# Side-chain changes in a minibinder against a histidine-containing phosphotransfer protein

The target is a histidine-containing phosphotransfer protein: MEVGQMRRQWVDYIKSMFMEGFLDGQFLQLQQLQDENNPEFVFEVVSLFFDDSERILKDLSFAVDQQSIDFKKVDAHVHQFKGSSASIGAQRVKNSCVAFRNFCEEQNIDACRRCLQQVKQEYLLVKNKLETLLRLEQQIVAAGGSIPMMELN

The starting minibinder has 94 residues: SNHPITPREYRLVEKYMRILREIFLGGQNLSREIFDSFYEDVIRYAGVPAVEQAIAELRELEAAVGNLPVKGIIRVLQKIAAEKRRAIARGEPA

Structure prediction before any mutation:
């Protein structure tokens, strides 16, 4: 596959992620910091997001699984996950965290458990999408190309 | 190189840490222009101790704001410091 086709494939893929709400404009802010001096910045930040997310989701699962739920502890974990998701533009995960925090404030156990499952599902969806996006980027770079610059209108 | 942090390096690190604190504590995004200036003025030519000073101050900022781009910058600087250390070990200028 030629570099031009790889770039088009990448552009089409990231556009679909924006249209479906998996990413918002904050992700483009990360891309603006990547260059020849900093060629793996987006990869590094996305990798940090995966590491943090999986640790937080493990801690959340444990906290929600307790016989007596500490809603302050659950809310603190969700607040952290919301911040992490927002900082990379993971819009659907961020929005799921907003809903989750509301139910923590209400101390609604059943809604919090459902929100945990929804947040896990949204995380896995965006994780798979981001892994694919990064793989497409690696293909372009390996062929000697550069990653296209995205603009949102 | 592995020289002690010079007065010039120290002033540049403090200048950029002040700028970065204002940006991130103010809820703003780091611009490409400011990042390039930080890299060229401090990171590219600085000795290992100056890069390590910048990392230490960025860790304090990250603890205050909990921001993934700041974590990303820290990781990049850690890789640059490691590369500079490897160059010194090979007998090359850092």
């Amino acid at each position: 596959m030629e570099v031009g086709q790889m770039r088009r494939q990448w552009v089409d893929y990231i556009k679909s992620m924006f249209m479906e709400g998996f990413l918002d404009g904050q992700f483009l802010q990360l891309q603006q910091l990547q260059d020849e001096n900093n060629p793996e910045f987006v990869f590094e930040v996305v990798s940090l997001f995966f590491d943090d997310s999986e640790r937080i989701l493990k801690d959340l699962s444990f906290a929600v699984d307790q016989q007596s739920i500490d809603f302050k502890k659950v809310d603190a974990h969700v607040h952290q996950f919301k911040g992490s998701s927002a900082s990379i533009g993971a819009q659907r995960v961020k929005n799921s965290c907003v809903a989750f925090r509301n139910f923590c404030e209400e101390q609604n156990i059943d809604a919090c458990r459902r929100c945990l499952q929804q947040v896990k599902q949204e995380y896995l969806l965006v994780k798979n999408k981001l892994e694919t996006l990064l793989r497409l980027e690696q293909q372009i770079v390996a062929a000697g190309g550069s990653i296209p610059m995205m603009e949102l209108n | 190189s592995n020289h002690p942090i010079t007065p010039r390096e120290y002033r540049l690190v403090e200048k950029y840490m002040r700028i970065l604190r204002e940006i991130f504590l103010g809820g703003q995004n780091l611009s490409r222009e400011i990042f390039d200036s930080f890299y060229e003025d401090v990171i590219r030519y600085a000795g290992v101790p100056a890069v390590e000073q910048a990392i230490a101050e960025l860790r304090e900022l990250e603890a205050a704001v909990g921001n993934l781009p700041v974590k990303g910058i820290i990781r990049v600087l850690q890789k640059i410091a490691a590369e500079k250390r490897r160059a010194i070990a090979r007998g090359e200028p850092a």

All structures and binding changes described here are computed predictions, not measurements.

## 1. Pro69Ser

Given Pro69Ser, the model expects weaker binding than for the starting design, our first template. Pro69, in binder helix 4, rests against target Leu30, whereas the serine mutant cannot be placed reliably on the target. A small polar side chain may be a poor partner for this nonpolar spot. The template keeps proline.

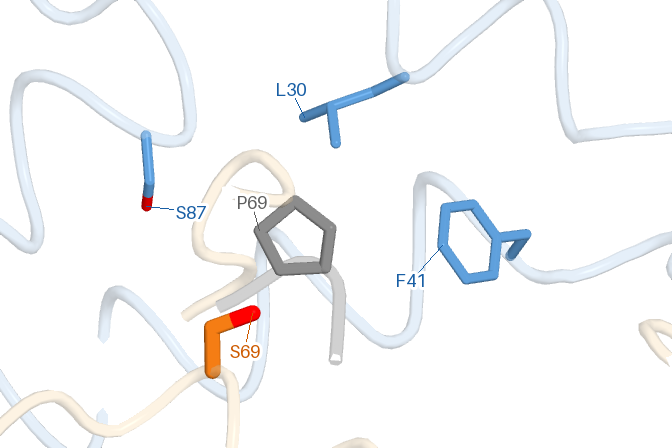
Pro69Ser overlaid on the template's pose, with the old side chain gray, the new one orange, and target Leu30, Phe41 and Ser87 blue. The close-ups each come from a single predicted structure, whose polar contacts are dashed; the description keeps to bonds found in a majority of the models.

## 2. Tyr39Leu

Tyr39Leu versus the template gives a large predicted advantage to the mutant. In helix 2, tyrosine lies against target Asn37, while leucine only grazes target Asn38. Binder Phe35 gains contact with target Phe41, although binder Arg32 loses its hydrogen bond to the target Gln32 backbone and binder Pro69 leaves target Leu30. The smaller residue may let the helix settle more favorably. Leu39 is carried forward.

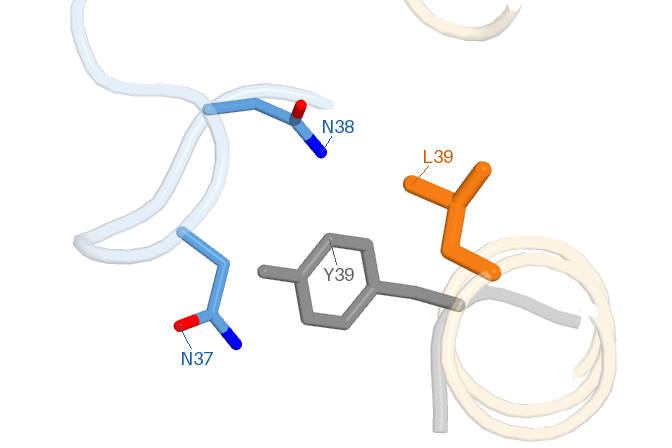
Tyr39Leu beside target Asn37 and Asn38.

## 3. Ile88Glu

If Ile88Glu is made in the binder, predicted binding is comparable to the template's. Neither side chain at this helix 4 position keeps a steady contact with the target, which probably explains why adding a charge matters so little. Isoleucine stays.

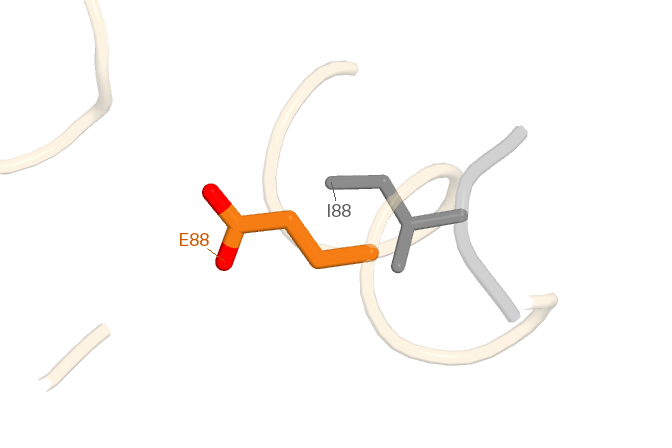
Binder mutation Ile88Glu, with no target residue near enough to be drawn.

## 4. Leu68His

Under Leu68His, modelled affinity drops sharply. Leu68, in helix 4, nestles among target Leu48, Phe49, Ser84 and Ile88, and its backbone hydrogen-bonds to target Ser87. Histidine merely brushes that serine, and the binder shifts position. Its polar ring appears ill suited to this largely hydrophobic pocket, and the template is unchanged.

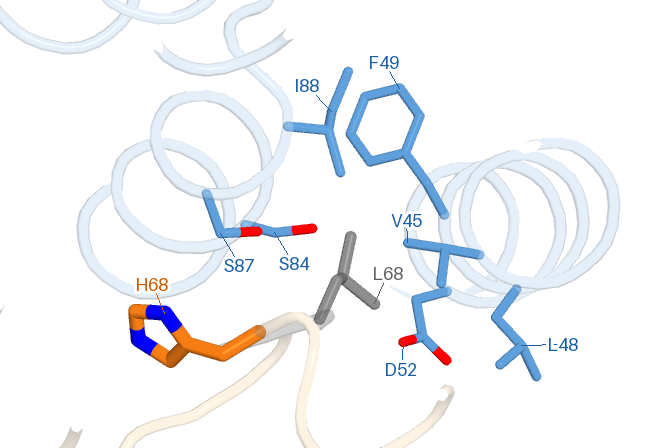
Leu68His among target residues including Leu48, Phe49 and Ser87.

## 5. Leu68Asn

With Leu68Asn, the model expects greatly diminished binding. Leucine's fit in the pocket gives way to a complex with no dependable arrangement. Asparagine is close to leucine in size, so polarity is the likelier problem: burying an amide is costly without hydrogen-bond partners. Leucine is retained.

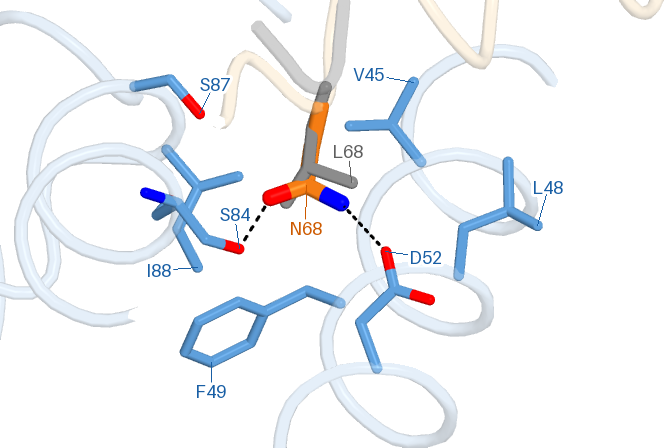
Leu68Asn near target Leu48, Phe49, Ser84 and Ile88.

## 6. Arg32Ser

Between Arg32Ser and the template, the prediction strongly favors the template. Arg32, in helix 2, lies against target Asp35 and forms a salt bridge with it. With serine, the model finds no convincing binding position. The loss of arginine's reach, its charge or both may be responsible, and the mutation is set aside.

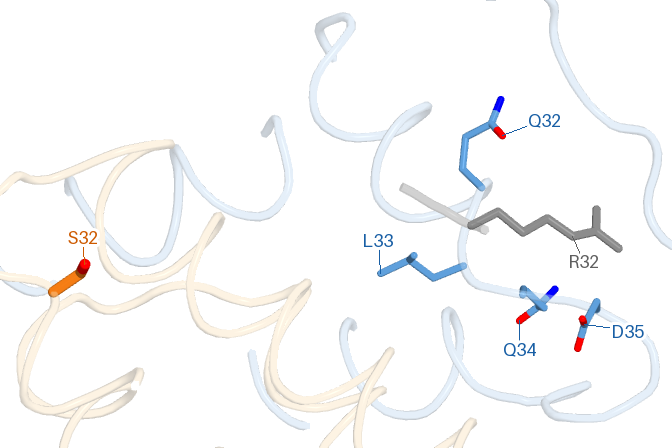
Arg32Ser overlaid on the template's pose, beside target Gln32, Leu33, Gln34 and Asp35.

## 7. Arg75Trp

If Arg75Trp is made, binding is expected to stay about the same. Arg75, in helix 4, contacts target Leu48. Tryptophan leans instead on target Glu40 and Glu44, while binder Lys79 loses its salt bridge to that same Glu44. The gains and losses plausibly cancel. The template keeps arginine.

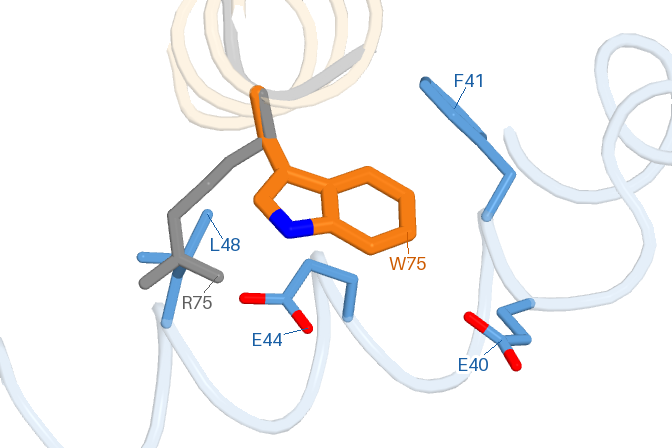
Arg75Trp with target Glu40, Phe41, Glu44 and Leu48.

## 8. Arg32Gly

Under Arg32Gly, predicted affinity falls steeply. Glycine has no side chain to replace arginine's contact with target Asp35, and the binder's placement becomes uncertain. Glycine can also loosen a helix, but the similar result with serine points to the missing arginine as the shared cause. Arg32 remains.

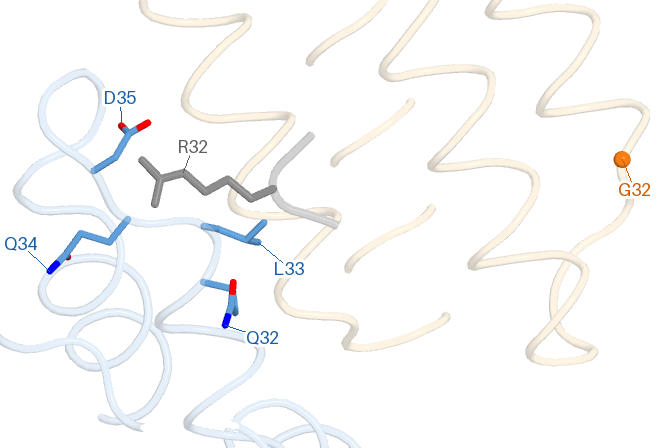
Arg32Gly overlaid on the template's pose, along target residues Gln32 to Asp35.

## 9. Pro69Ile

Given Pro69Ile, the model expects greatly improved binding. In the current template, Pro69 sits against target Ser87, whereas isoleucine reaches target Leu30. Together with the serine mutant, this suggests that the site rewards a substantial hydrophobic side chain. The gain comes despite the loss of the salt bridge between binder Arg32 and target Asp35, so that bridge may not be arginine's whole contribution. This mutant becomes the template.

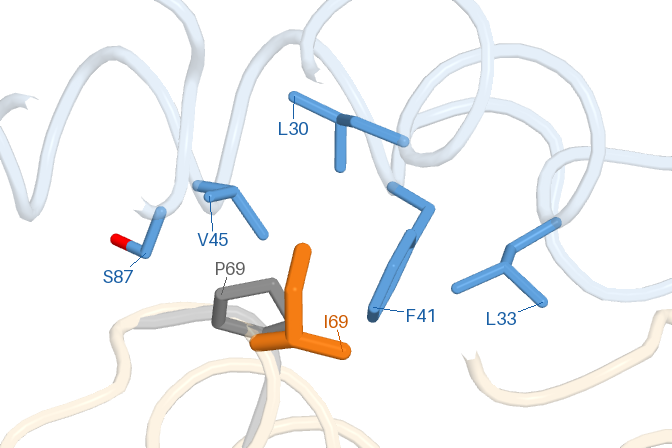
Pro69Ile with target Leu30, Leu33, Phe41, Val45 and Ser87.

## 10. Phe35Val

Set against Phe35Val, the template has the predicted advantage. Phe35, in helix 2, presses on target Leu33 and Phe41, but valine only skims target Leu33 and Asn38. Hydrogen bonds from binder Asn29, Leu30 and Arg32 to target Gln26 and Gln32 also disappear. New contacts at binder positions 67 to 69 apparently cannot make up for these losses, and phenylalanine is kept.

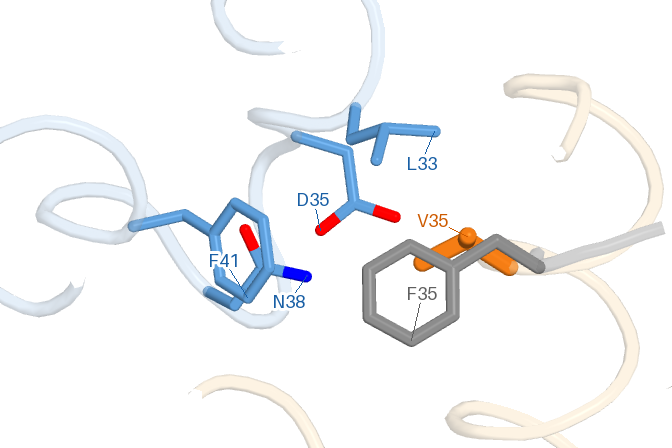
Phe35Val beside target Leu33, Asp35, Asn38 and Phe41.

## 11. Leu68Ala

If Leu68Ala is made, computed binding is comparable. Alanine gives up leucine's side-chain packing but preserves the backbone hydrogen bond to target Ser87. Meanwhile, binder Gly66 forms a backbone hydrogen bond with target Ser84, binder Ile69 meets target Phe41, and binder Arg32 meets target Asp35. These additions may compensate, so filling the pocket seems not to be essential. The template retains leucine.

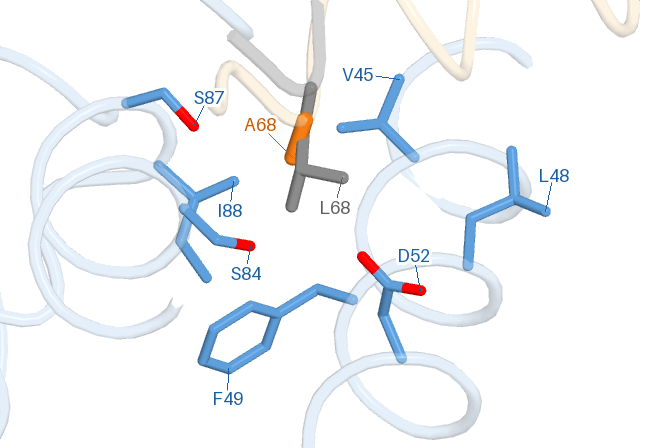
Leu68Ala facing target Leu48, Phe49, Ser84 and Ser87.

## 12. Leu68Phe

Under Leu68Phe, expected affinity goes down by a wide margin. The ring keeps contact with target Leu48, Phe49 and Ser84, but exchanges target Ile88 for the charged Asp52. Binder Arg32 even regains its salt bridge to target Asp35. Since alanine is tolerated, a reasonable inference is that the rigid ring is too bulky here, hydrophobic though it is. The mutation is dropped.

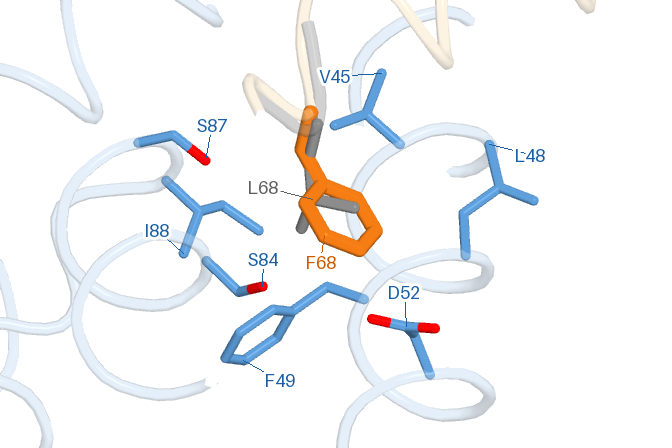
Leu68Phe among target residues including Leu48, Phe49, Asp52 and Ser84.

## 13. Ser31Gly

Given Ser31Gly, the model expects essentially unaltered binding. Either residue in this binder loop makes only glancing contact with target Gln32 and Leu33, so the hydroxyl seems to add little. Binder Leu68 loses touch with target Ile88 at no evident cost. Serine stays.

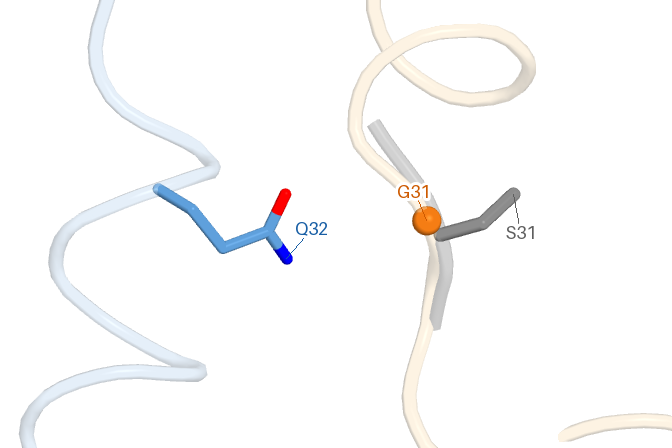
Ser31Gly next to target Gln32.

## 14. Asp36His

Asp36His versus the template gives the predicted advantage to the mutant. Asp36, in helix 2, holds a negative charge close to target Asp35, and histidine replaces this likely repulsion with a hydrogen bond. Binder Arg32 also bonds to the target Gln32 backbone, and binder Leu39 meets target Asn37. These gains seem to outweigh the new approach of binder Glu40 to the like-charged target Glu36. His36 joins the template.

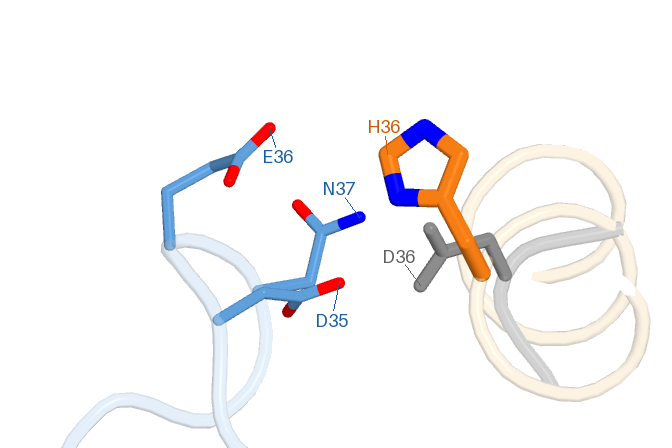
Asp36His opposite target Asp35, Glu36 and Asn37.

## 15. Leu30Phe

If Leu30Phe is made in the binder, binding is predicted to be poorer. Both residues touch target Leu33 from a binder loop, but the mutant lacks leucine's backbone hydrogen bond to target Gln32. Binder Asn29 and Arg32 lose hydrogen bonds too, and target Phe41 trades binder Phe35 for binder Ile69 and Ile73. The larger ring may displace the loop. Leucine is kept.

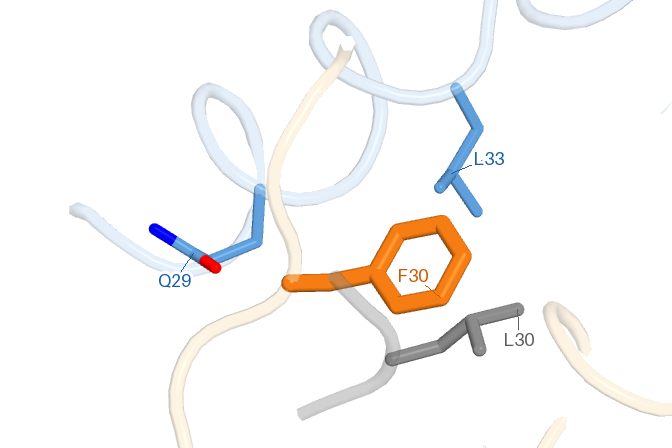
Binder mutation Leu30Phe beside target Gln29 and Leu33.

## 16. Gly72Ile

Under Gly72Ile, computed affinity falls greatly. Gly72, in helix 4, lies just within reach of target Phe41, Val45 and Leu48. Isoleucine presses on all three and on target Glu44, but binder Leu30 and Arg32 lose their backbone hydrogen bonds to target Gln32, and binder Leu39 leaves target Asn37. The added bulk probably acts as a wedge between the proteins. Glycine remains.

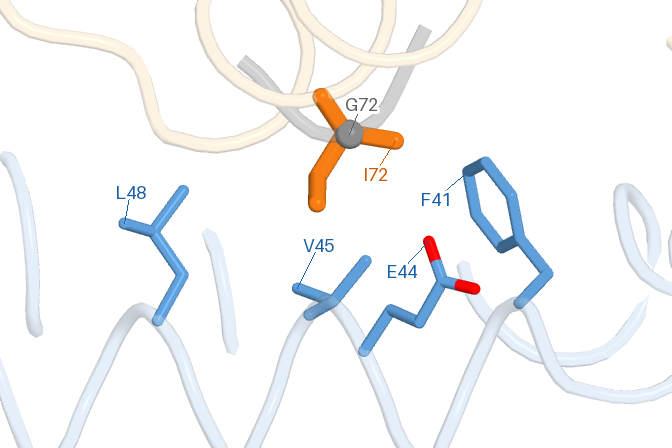
Gly72Ile facing target Phe41, Glu44, Val45 and Leu48.

## 17. Phe35Trp

With Phe35Trp, the model expects diminished binding. Tryptophan still touches target Leu33 and adds a hydrogen bond to its backbone, but lies against target Asn38 in place of Phe41. Binder Leu39 loses contact with target Asn37 and Asn38. Valine also gives up target Phe41, which suggests that this aromatic pairing is valuable. The template keeps Phe35.

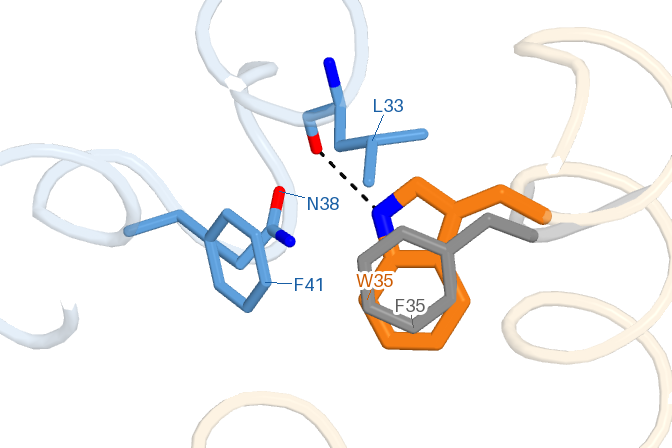
Phe35Trp with target Leu33, Asn38 and Phe41.

## 18. Leu68Tyr

Comparing Leu68Tyr with the template, the model gives the template a large advantage. Tyrosine extends the packing to target Val45 and Ile88 and hydrogen-bonds to target Asp52 and Ser84, so the local contacts do not explain the loss. Farther away, binder Asn29 loses its bond to target Gln26, and binder Leu39 parts from target Asn37 and Asn38. Accommodating the ring may strain the rest of the interface. Leu68 stays.

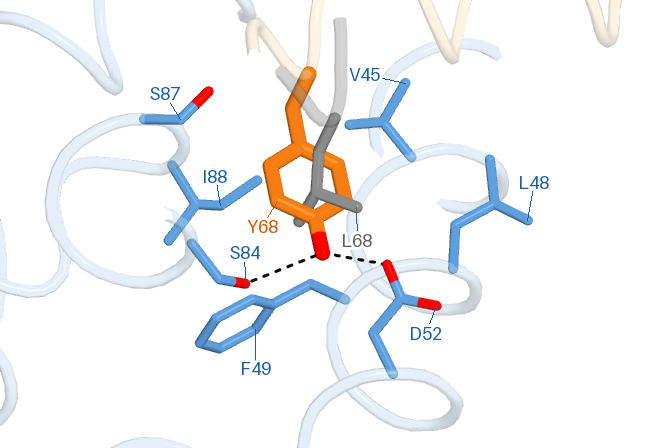
Leu68Tyr among target residues including Val45, Asp52, Ser84 and Ile88.

## The resulting design

The best design of the series combines Tyr39Leu, Pro69Ile and Asp36His. It is predicted to bind far better than the starting design, and its interface is modelled with confidence.

Its sequence is: SNHPITPREYRLVEKYMRILREIFLGGQNLSREIFHSFLEDVIRYAGVPAVEQAIAELRELEAAVGNLIVKGIIRVLQKIAAEKRRAIARGEPA

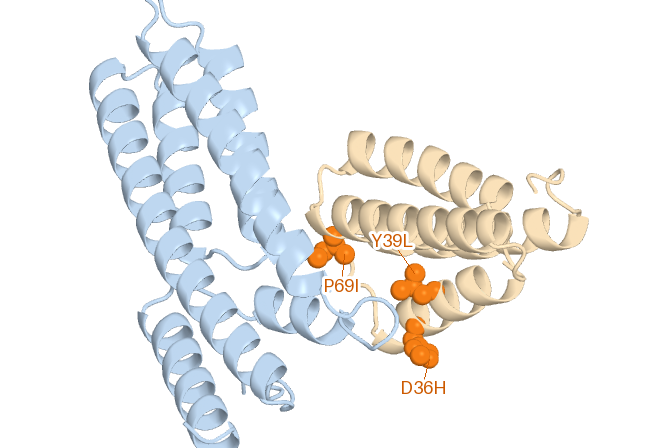
The final complex, with the target pale blue, the binder pale orange, and the side chains changed by Asp36His, Tyr39Leu and Pro69Ile as orange spheres.

## What this target wants from a binder

Along binder helix 4, the predictions favor aliphatic side chains of the appropriate size. Isoleucine at 69 suits target Leu30 better than proline does, while serine fares poorly. Position 68, facing target Leu48 and Phe49, accepts leucine or alanine, but the polar and aromatic residues tested are heavily penalized. Glycine at 72 appears to allow a close approach. Binder Lys71 pairs with target Asp52, and binder Arg75 and Lys79 with target Glu44, although position 75 also tolerates tryptophan.

On helix 2, the model prefers arginine to serine or glycine at 32, phenylalanine at 35 against target Leu33 and Phe41, and leucine to tyrosine at 39. At 36 it favors a hydrogen-bond partner for target Asp35 over another negative charge. In the preceding loop, it prefers leucine to phenylalanine at 30.

Overall, the predictions argue against bulk that adds contacts in one place while costing the binder its hydrogen bonds to target Gln26 and Gln32 or its packing against target Asn37 and Asn38.